# Designing a minibinder against a Lactobacillaceae eL8/eL30-family protein

The target is a ribosomal protein eL8/eL30/eS12/Gadd45 domain-containing protein from Lactobacillaceae, and the sequence used may be one domain of it.

Target sequence: MNQKVKQQTLQFLGLARRAGKLATGEATALAKIRQQEVSVVLLAADVAPATKKKFSDKCRFYHVKLDDSFTRAELSAAIGSSRSVIAVTDAGFARKLSQLLQL

The site is mostly helical. It includes basic residues (Arg34, Lys53, Lys54, Lys58, Arg60), acidic Glu26 and Asp57, and aromatic Phe61 and Tyr62.

Starting binder: SMLELLKQILSLLKEMKFEDDDDRKAIKAASNFLSDIIENVENGGDESEEDIKEDLRNIIVALKKIYKKYKNKGSSIASKAKKAIKIAKEIVSQ

Modelled complex:
């Protein structure tokens, strides 16, 4: 993924946050995945391997698209708060993010 | 114990052999998910009993689809799915 697409994706994620279309944090994101209320989740690339396996397996089971290409620092800077897991709660934002991330 | 019952469910899922790729993938996904639940319980993880029950209710839904598909085909898949559902329901009802 080139630097322009990466920056465009992070800027769009910040827009989604300001629009109130993100659910963040492990517990909140897991609840959304279980309830099938989200189709896209971003997971920080630098989470512990056990956390990555847990989210990967859950997202696969619930048919949720998972991206793990950004670090916690990158995601946190984009949305203005420290988070390692971000679930996208709006279908329109999720479609655009899926296109940008090639999910 | 809940842990022993979870392991019995996992063993039953792993014994199912599918010719249909979609069914094989669905049960593999459920098996991987259940394996993560077992690992969390074994290691004193932070997932609550109620969260585990919620996950199991969703695994039961997946198993019921498999049971319905195979129940009239003379297949050991159906009997294993039925047994796994019974054990999972026992955990959920506690």

This 94-residue minibinder has no reliable pose on the target. Every structure and binding effect described here is computed, not measured. Each trial alters the incumbent, the best design so far, and is compared with it. All substitutions are in the binder.

## Trial 1: p.Asp36Gln + p.Glu47Gln

Asp36 in helix 2 and Glu47 in a loop both become neutral amides. Neither has contacts that can be assigned. The variant ranks lower and is dropped. Its pose is also uncertain, so contacts offer no explanation.

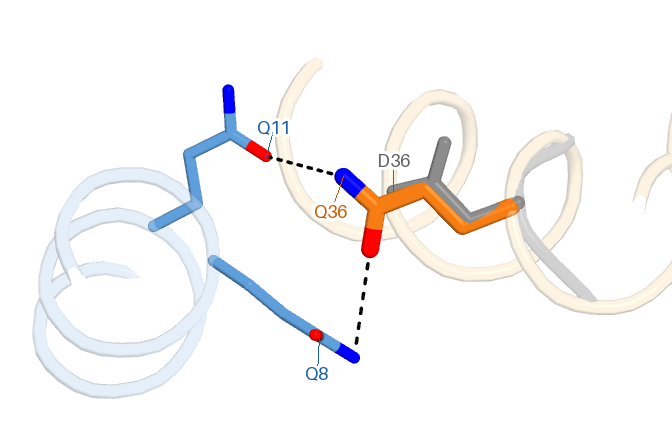
p.Asp36Gln near target Gln8 and Gln11, with the old binder laid onto the new pose (old side chain gray, new orange, target residues blue). The close-ups each come from a single predicted structure, whose polar contacts are dashed; the description keeps to bonds found in a majority of the models.

## Trial 2: p.Asn58Asp

Asn58 in helix 3, with no known partner, gains a negative charge. This scores below the starting design, which remains the incumbent. The binder still has no settled position from which to infer a cause.

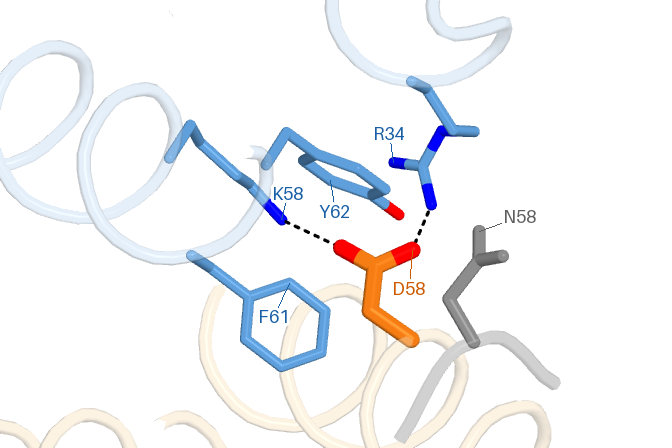
p.Asn58Asp with target Arg34, Lys58, Phe61 and Tyr62.

## Trial 3: p.Asn40Glu + p.Asp51Glu

Glutamate replaces Asn40 in helix 2 and Asp51 in helix 3, neither of which has defined contacts. The modelled interaction gets much stronger, and both substitutions are carried forward.

A credible pose appears. Glu40 forms a salt bridge with target Lys54, while Glu51 lies against target Arg34 and pairs with its charge. The added charge and longer reach probably suit this basic surface, though the two contributions cannot be separated.

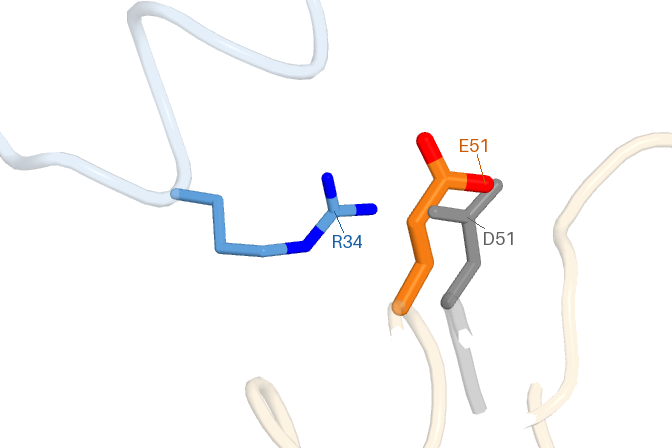
p.Asp51Glu with target Arg34.

## Trial 4: p.Asn72Lys

Loop residue Asn72, which has no lasting contact with the target, becomes positively charged. The design ranks lower and is set aside. Lys72 finds no steady partner either, so the contacts leave the drop unexplained.

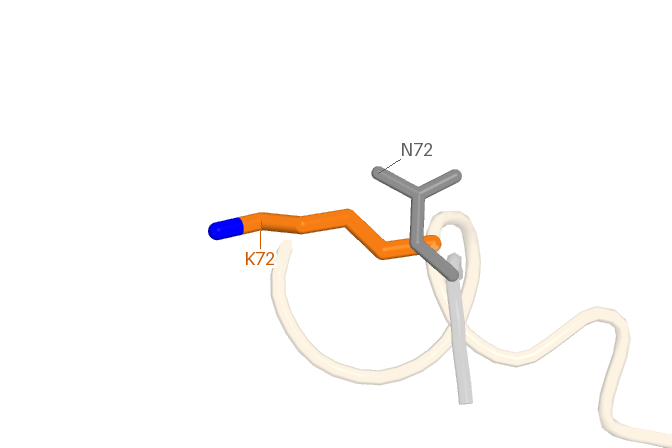
p.Asn72Lys, with no target residue close enough to draw.

## Trial 5: p.Phe33Leu

Phe33 in helix 2 rests against target Lys58, Phe61 and Tyr62, and gives way to a smaller aliphatic side chain. The variant scores far above the incumbent and replaces it.

Leu33 touches only target Phe61, and binder Ala29 now reaches that ring too. Removing bulk may let helix 2 settle more closely while keeping a hydrophobic contact.

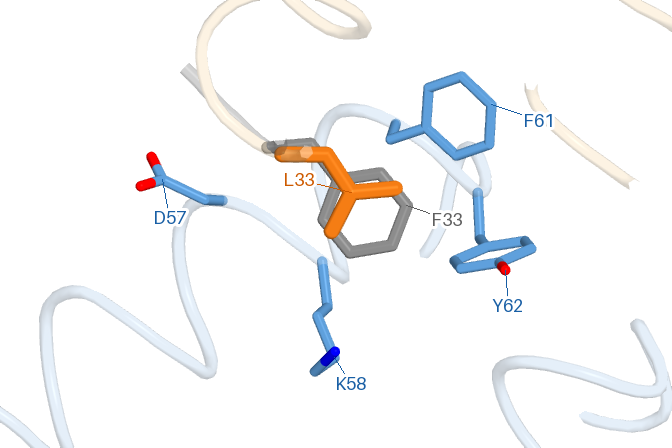
p.Phe33Leu with target Asp57, Lys58, Phe61 and Tyr62.

## Trial 6: p.Glu51Ile + p.Asn58Leu

Two polar residues in helix 3 become hydrophobic. Glu51 forms a salt bridge with target Arg34, while Asn58 lies against target Phe61 and Tyr62 and hydrogen-bonds to the latter.

The pair ranks far lower and is discarded. No dependable pose remains. Neither new side chain can make the polar interaction it replaces, and either loss could be responsible.

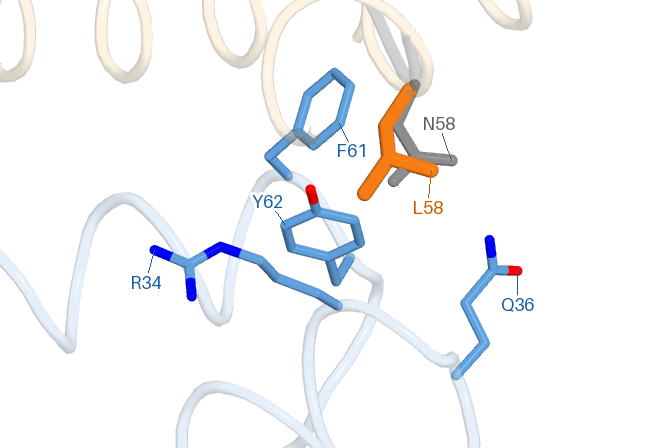
p.Asn58Leu laid onto the earlier pose, with target Arg34, Gln36, Phe61 and Tyr62.

## Trial 7: p.Glu51Leu + p.Asp55His

Both helix 3 acids pair with target Arg34. Asp55 also forms a salt bridge with target Lys58 and a hydrogen bond with target Tyr62.

The predicted interaction gets much weaker, so the incumbent stays. The pose becomes uncertain, plausibly because the basic patch loses both carboxylates at once.

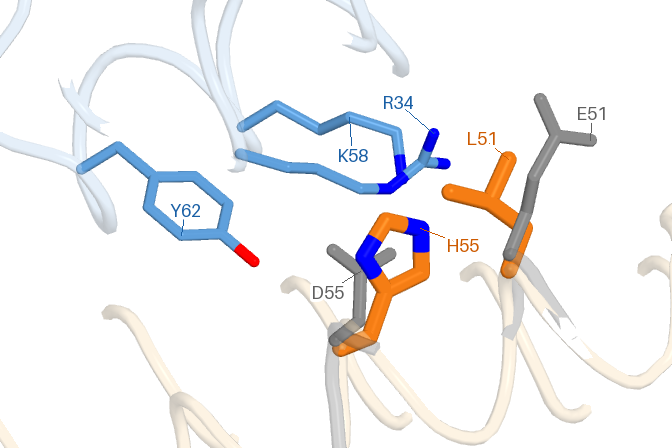
p.Glu51Leu + p.Asp55His laid onto the earlier pose, with target Arg34, Lys58 and Tyr62.

## Trial 8: p.Ile91Val

Ile91 in helix 4, which makes no regular target contact, is shortened by a carbon. The ranking is essentially unchanged, and isoleucine stays. Val91 is likewise off the interface, where a conservative change would be expected to matter little.

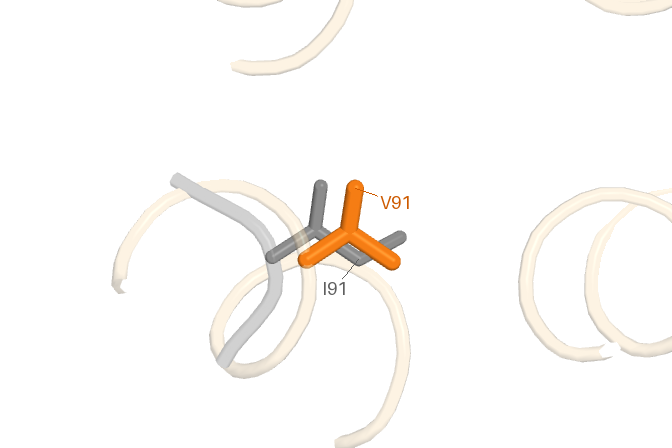
p.Ile91Val, with no target residue close enough to draw.

## Trial 9: p.Asp46Asn

Loop residue Asp46 sits near the like charge of target Glu26 and is neutralized. The variant scores about level with the incumbent and is not adopted. Asn46 only grazes target Glu26, and the result suggests that any repulsion at this edge costs little.

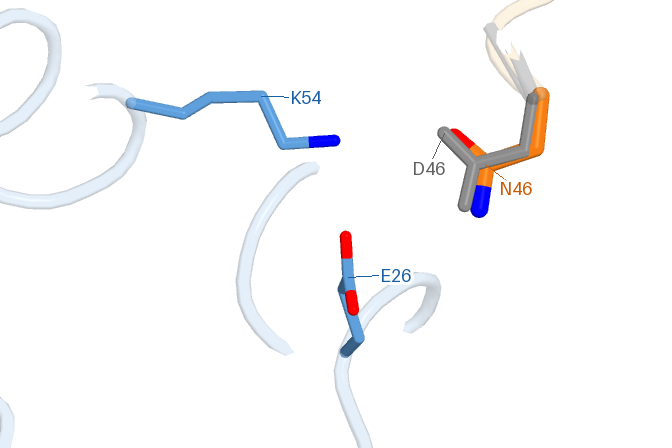
p.Asp46Asn with target Glu26 and Lys54.

## Trial 10: p.Glu47Arg

Loop residue Glu47 forms salt bridges with target Arg34, Lys54 and Lys58, and also rests on Lys54. Arginine reverses its charge.

The design ranks far lower and is dropped. It no longer docks convincingly, most likely because attraction to this positive cluster turns into repulsion.

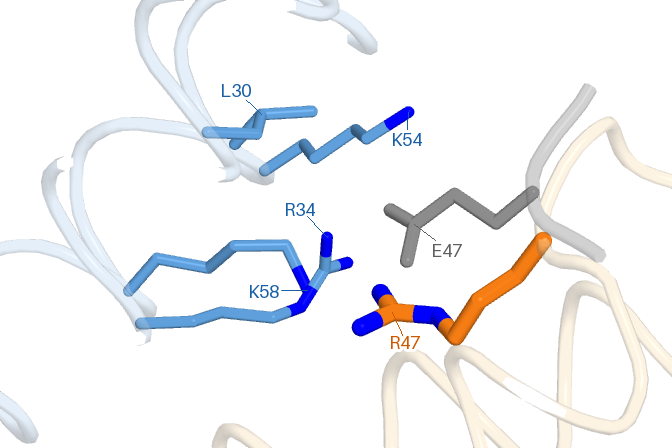
p.Glu47Arg laid onto the earlier pose, with target Leu30, Arg34, Lys54 and Lys58.

## Trial 11: p.Ala30Val

Ala30 in helix 2 touches target Phe61 and is enlarged to valine. The modelled interaction holds about steady, and alanine is retained. Val30 meets the same ring, so there seems to be room for a slightly larger nonpolar group but no reward for it.

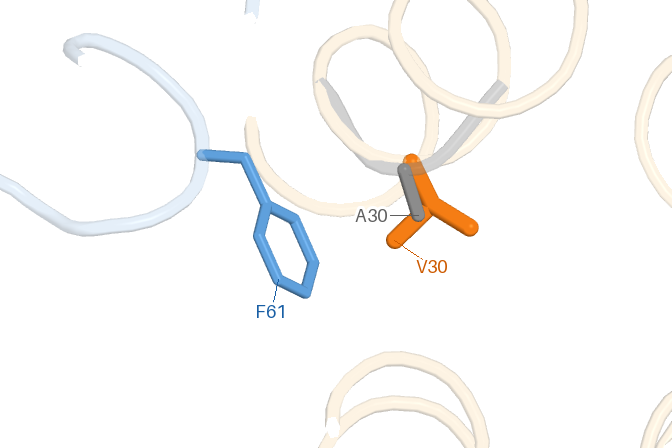
p.Ala30Val with target Phe61.

## Trial 12: p.Asp55Gly

Glycine removes the helix 3 side chain that links target Arg34, Lys58 and Tyr62. This scores far below the incumbent and is not kept.

The pose is lost, showing that position 55 matters on its own. The missing salt bridges and hydrogen bond are the likely cause, although glycine may also loosen the helix.

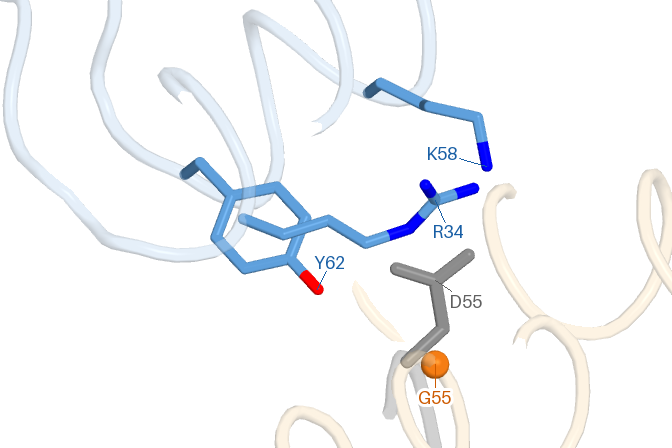
p.Asp55Gly laid onto the earlier pose, with target Arg34, Lys58 and Tyr62.

## Trial 13: p.Leu33Gln

Leu33, in helix 2 against target Phe61, becomes a polar residue of similar size. The predicted interaction is much weaker, and leucine stays. No reliable pose is found. An amide probably fits poorly in this nonpolar contact, so being smaller than phenylalanine is not enough.

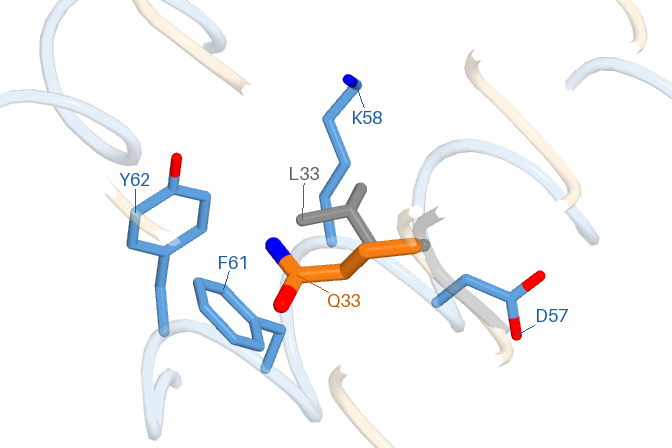
p.Leu33Gln laid onto the earlier pose, with target Asp57, Lys58, Phe61 and Tyr62.

## Trial 14: p.Leu33Val + p.Asp36Asn

In helix 2, Leu33 contacts target Phe61, while Asp36 pairs with target Lys53 but also lies against the like charge of target Asp57. The variant ranks about the same, and neither substitution is adopted.

Val33 touches target Lys58 and Phe61. Asn36 gives up the salt bridge and hydrogen-bonds to target Asp57. Each change may be mild, or their effects may cancel.

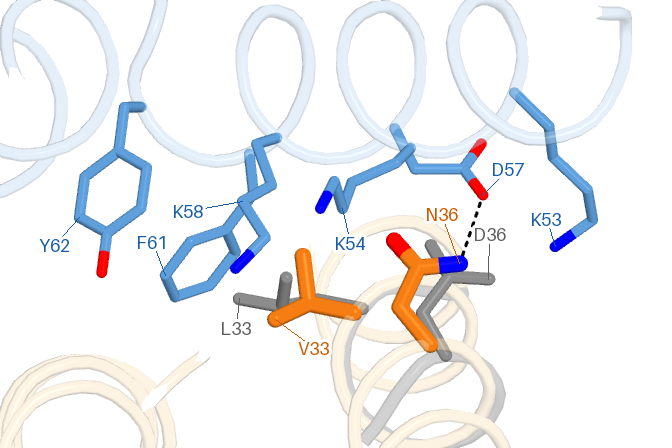
p.Leu33Val + p.Asp36Asn with target Lys53, Lys54, Asp57, Lys58, Phe61 and Tyr62.

## Trial 15: p.Ala29Phe + p.Asn58Leu

Ala29 in helix 2 and Asn58 in helix 3 both touch target Phe61, and Asn58 also hydrogen-bonds to target Tyr62. The variant scores far below the incumbent and is discarded.

Its placement is uncertain. Phe29 may crowd the target's ring, and Leu58 cannot keep the side-chain hydrogen bond. Leucine here also features in trial 6, but is never tested alone.

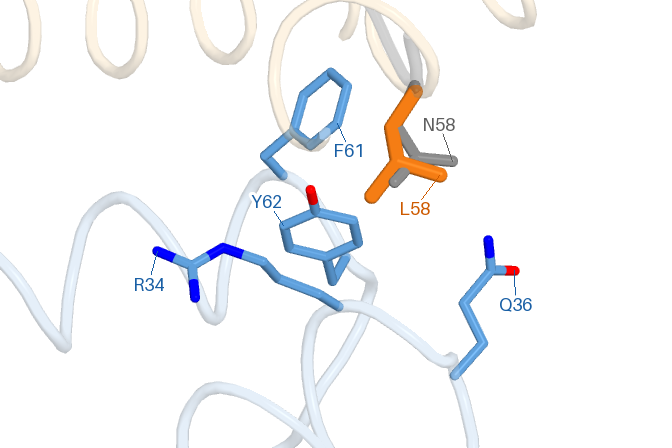
p.Asn58Leu laid onto the earlier pose, with target Arg34, Gln36, Phe61 and Tyr62.

## Trial 16: p.Asn32Arg

Asn32 in helix 2 rests on target Asp57 and becomes long and positive. The ranking barely moves, so asparagine remains. Arg32 still touches target Asp57 but comes close to target Arg60, whose repulsion may offset any attraction.

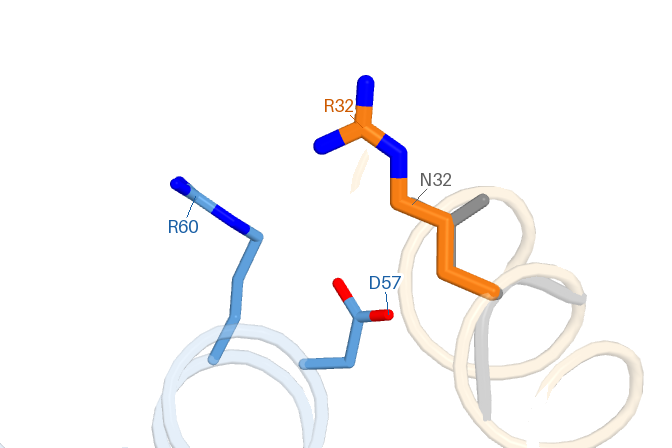
p.Asn32Arg with target Asp57 and Arg60.

## Trial 17: p.Ala30Gln + p.Asp55Gln

Glutamine replaces Ala30, which touches target Phe61 from helix 2, and Asp55, which engages target Arg34, Lys58 and Tyr62 from helix 3.

The modelled interaction weakens sharply, and the incumbent stands. The pose no longer holds. Losing the charge at 55 fits trials 7 and 12, but a larger polar group at 30 may contribute too.

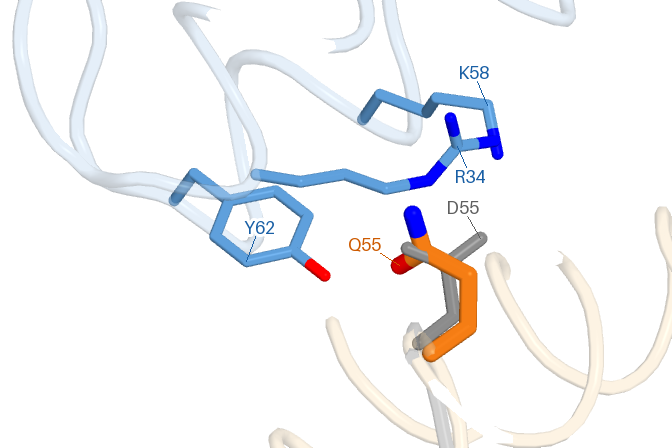
p.Ala30Gln + p.Asp55Gln laid onto the earlier pose, showing position 55 with target Arg34, Lys58 and Tyr62.

## The final design

The best design is that of trial 5, carrying p.Phe33Leu + p.Asn40Glu + p.Asp51Glu. It ranks far higher than the start and has a confidently predicted interface.

Final sequence: SMLELLKQILSLLKEMKFEDDDDRKAIKAASNLLSDIIEEVENGGDESEEEIKEDLRNIIVALKKIYKKYKNKGSSIASKAKKAIKIAKEIVSQ

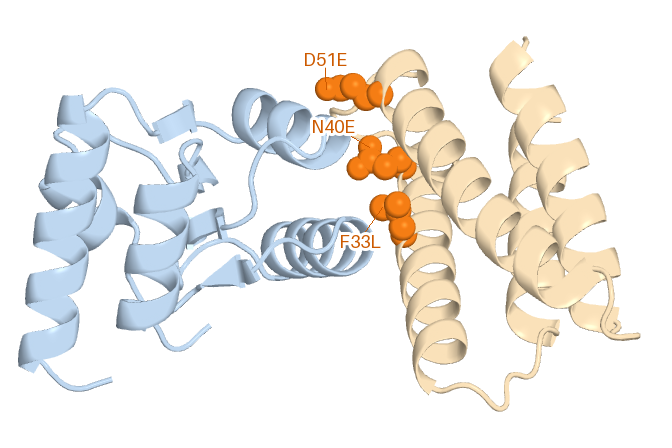
The final complex, with the target pale blue, the binder pale orange and side chains that differ from the start as orange spheres.

## What this target wants from a binder

The predictions favor acidic side chains facing target Arg34, Lys54 and Lys58. Binder Glu47 and Asp55 have the clearest support, since a single substitution at either loses the pose. Glu40 and Glu51 extend this network, though their evidence comes only from paired changes.

Around target Phe61, the predictions favor compact nonpolar residues: binder Ala29, Ala30, Leu33, Ile59 and Ala62, the last two untested. Leucine at 33 ranks far higher than phenylalanine or glutamine. Valine is tolerated at 30, and at 33 alongside Asn36. Binder Asn58 appears worth keeping for its hydrogen bond to target Tyr62.

The substitutions tried at binder positions 32, 46 and 91 make little predicted difference, while lysine at 72 ranks lower for no visible reason. Above all, the models argue against removing or reversing the charges that face the basic cluster, and against a bulky or polar side chain at 33.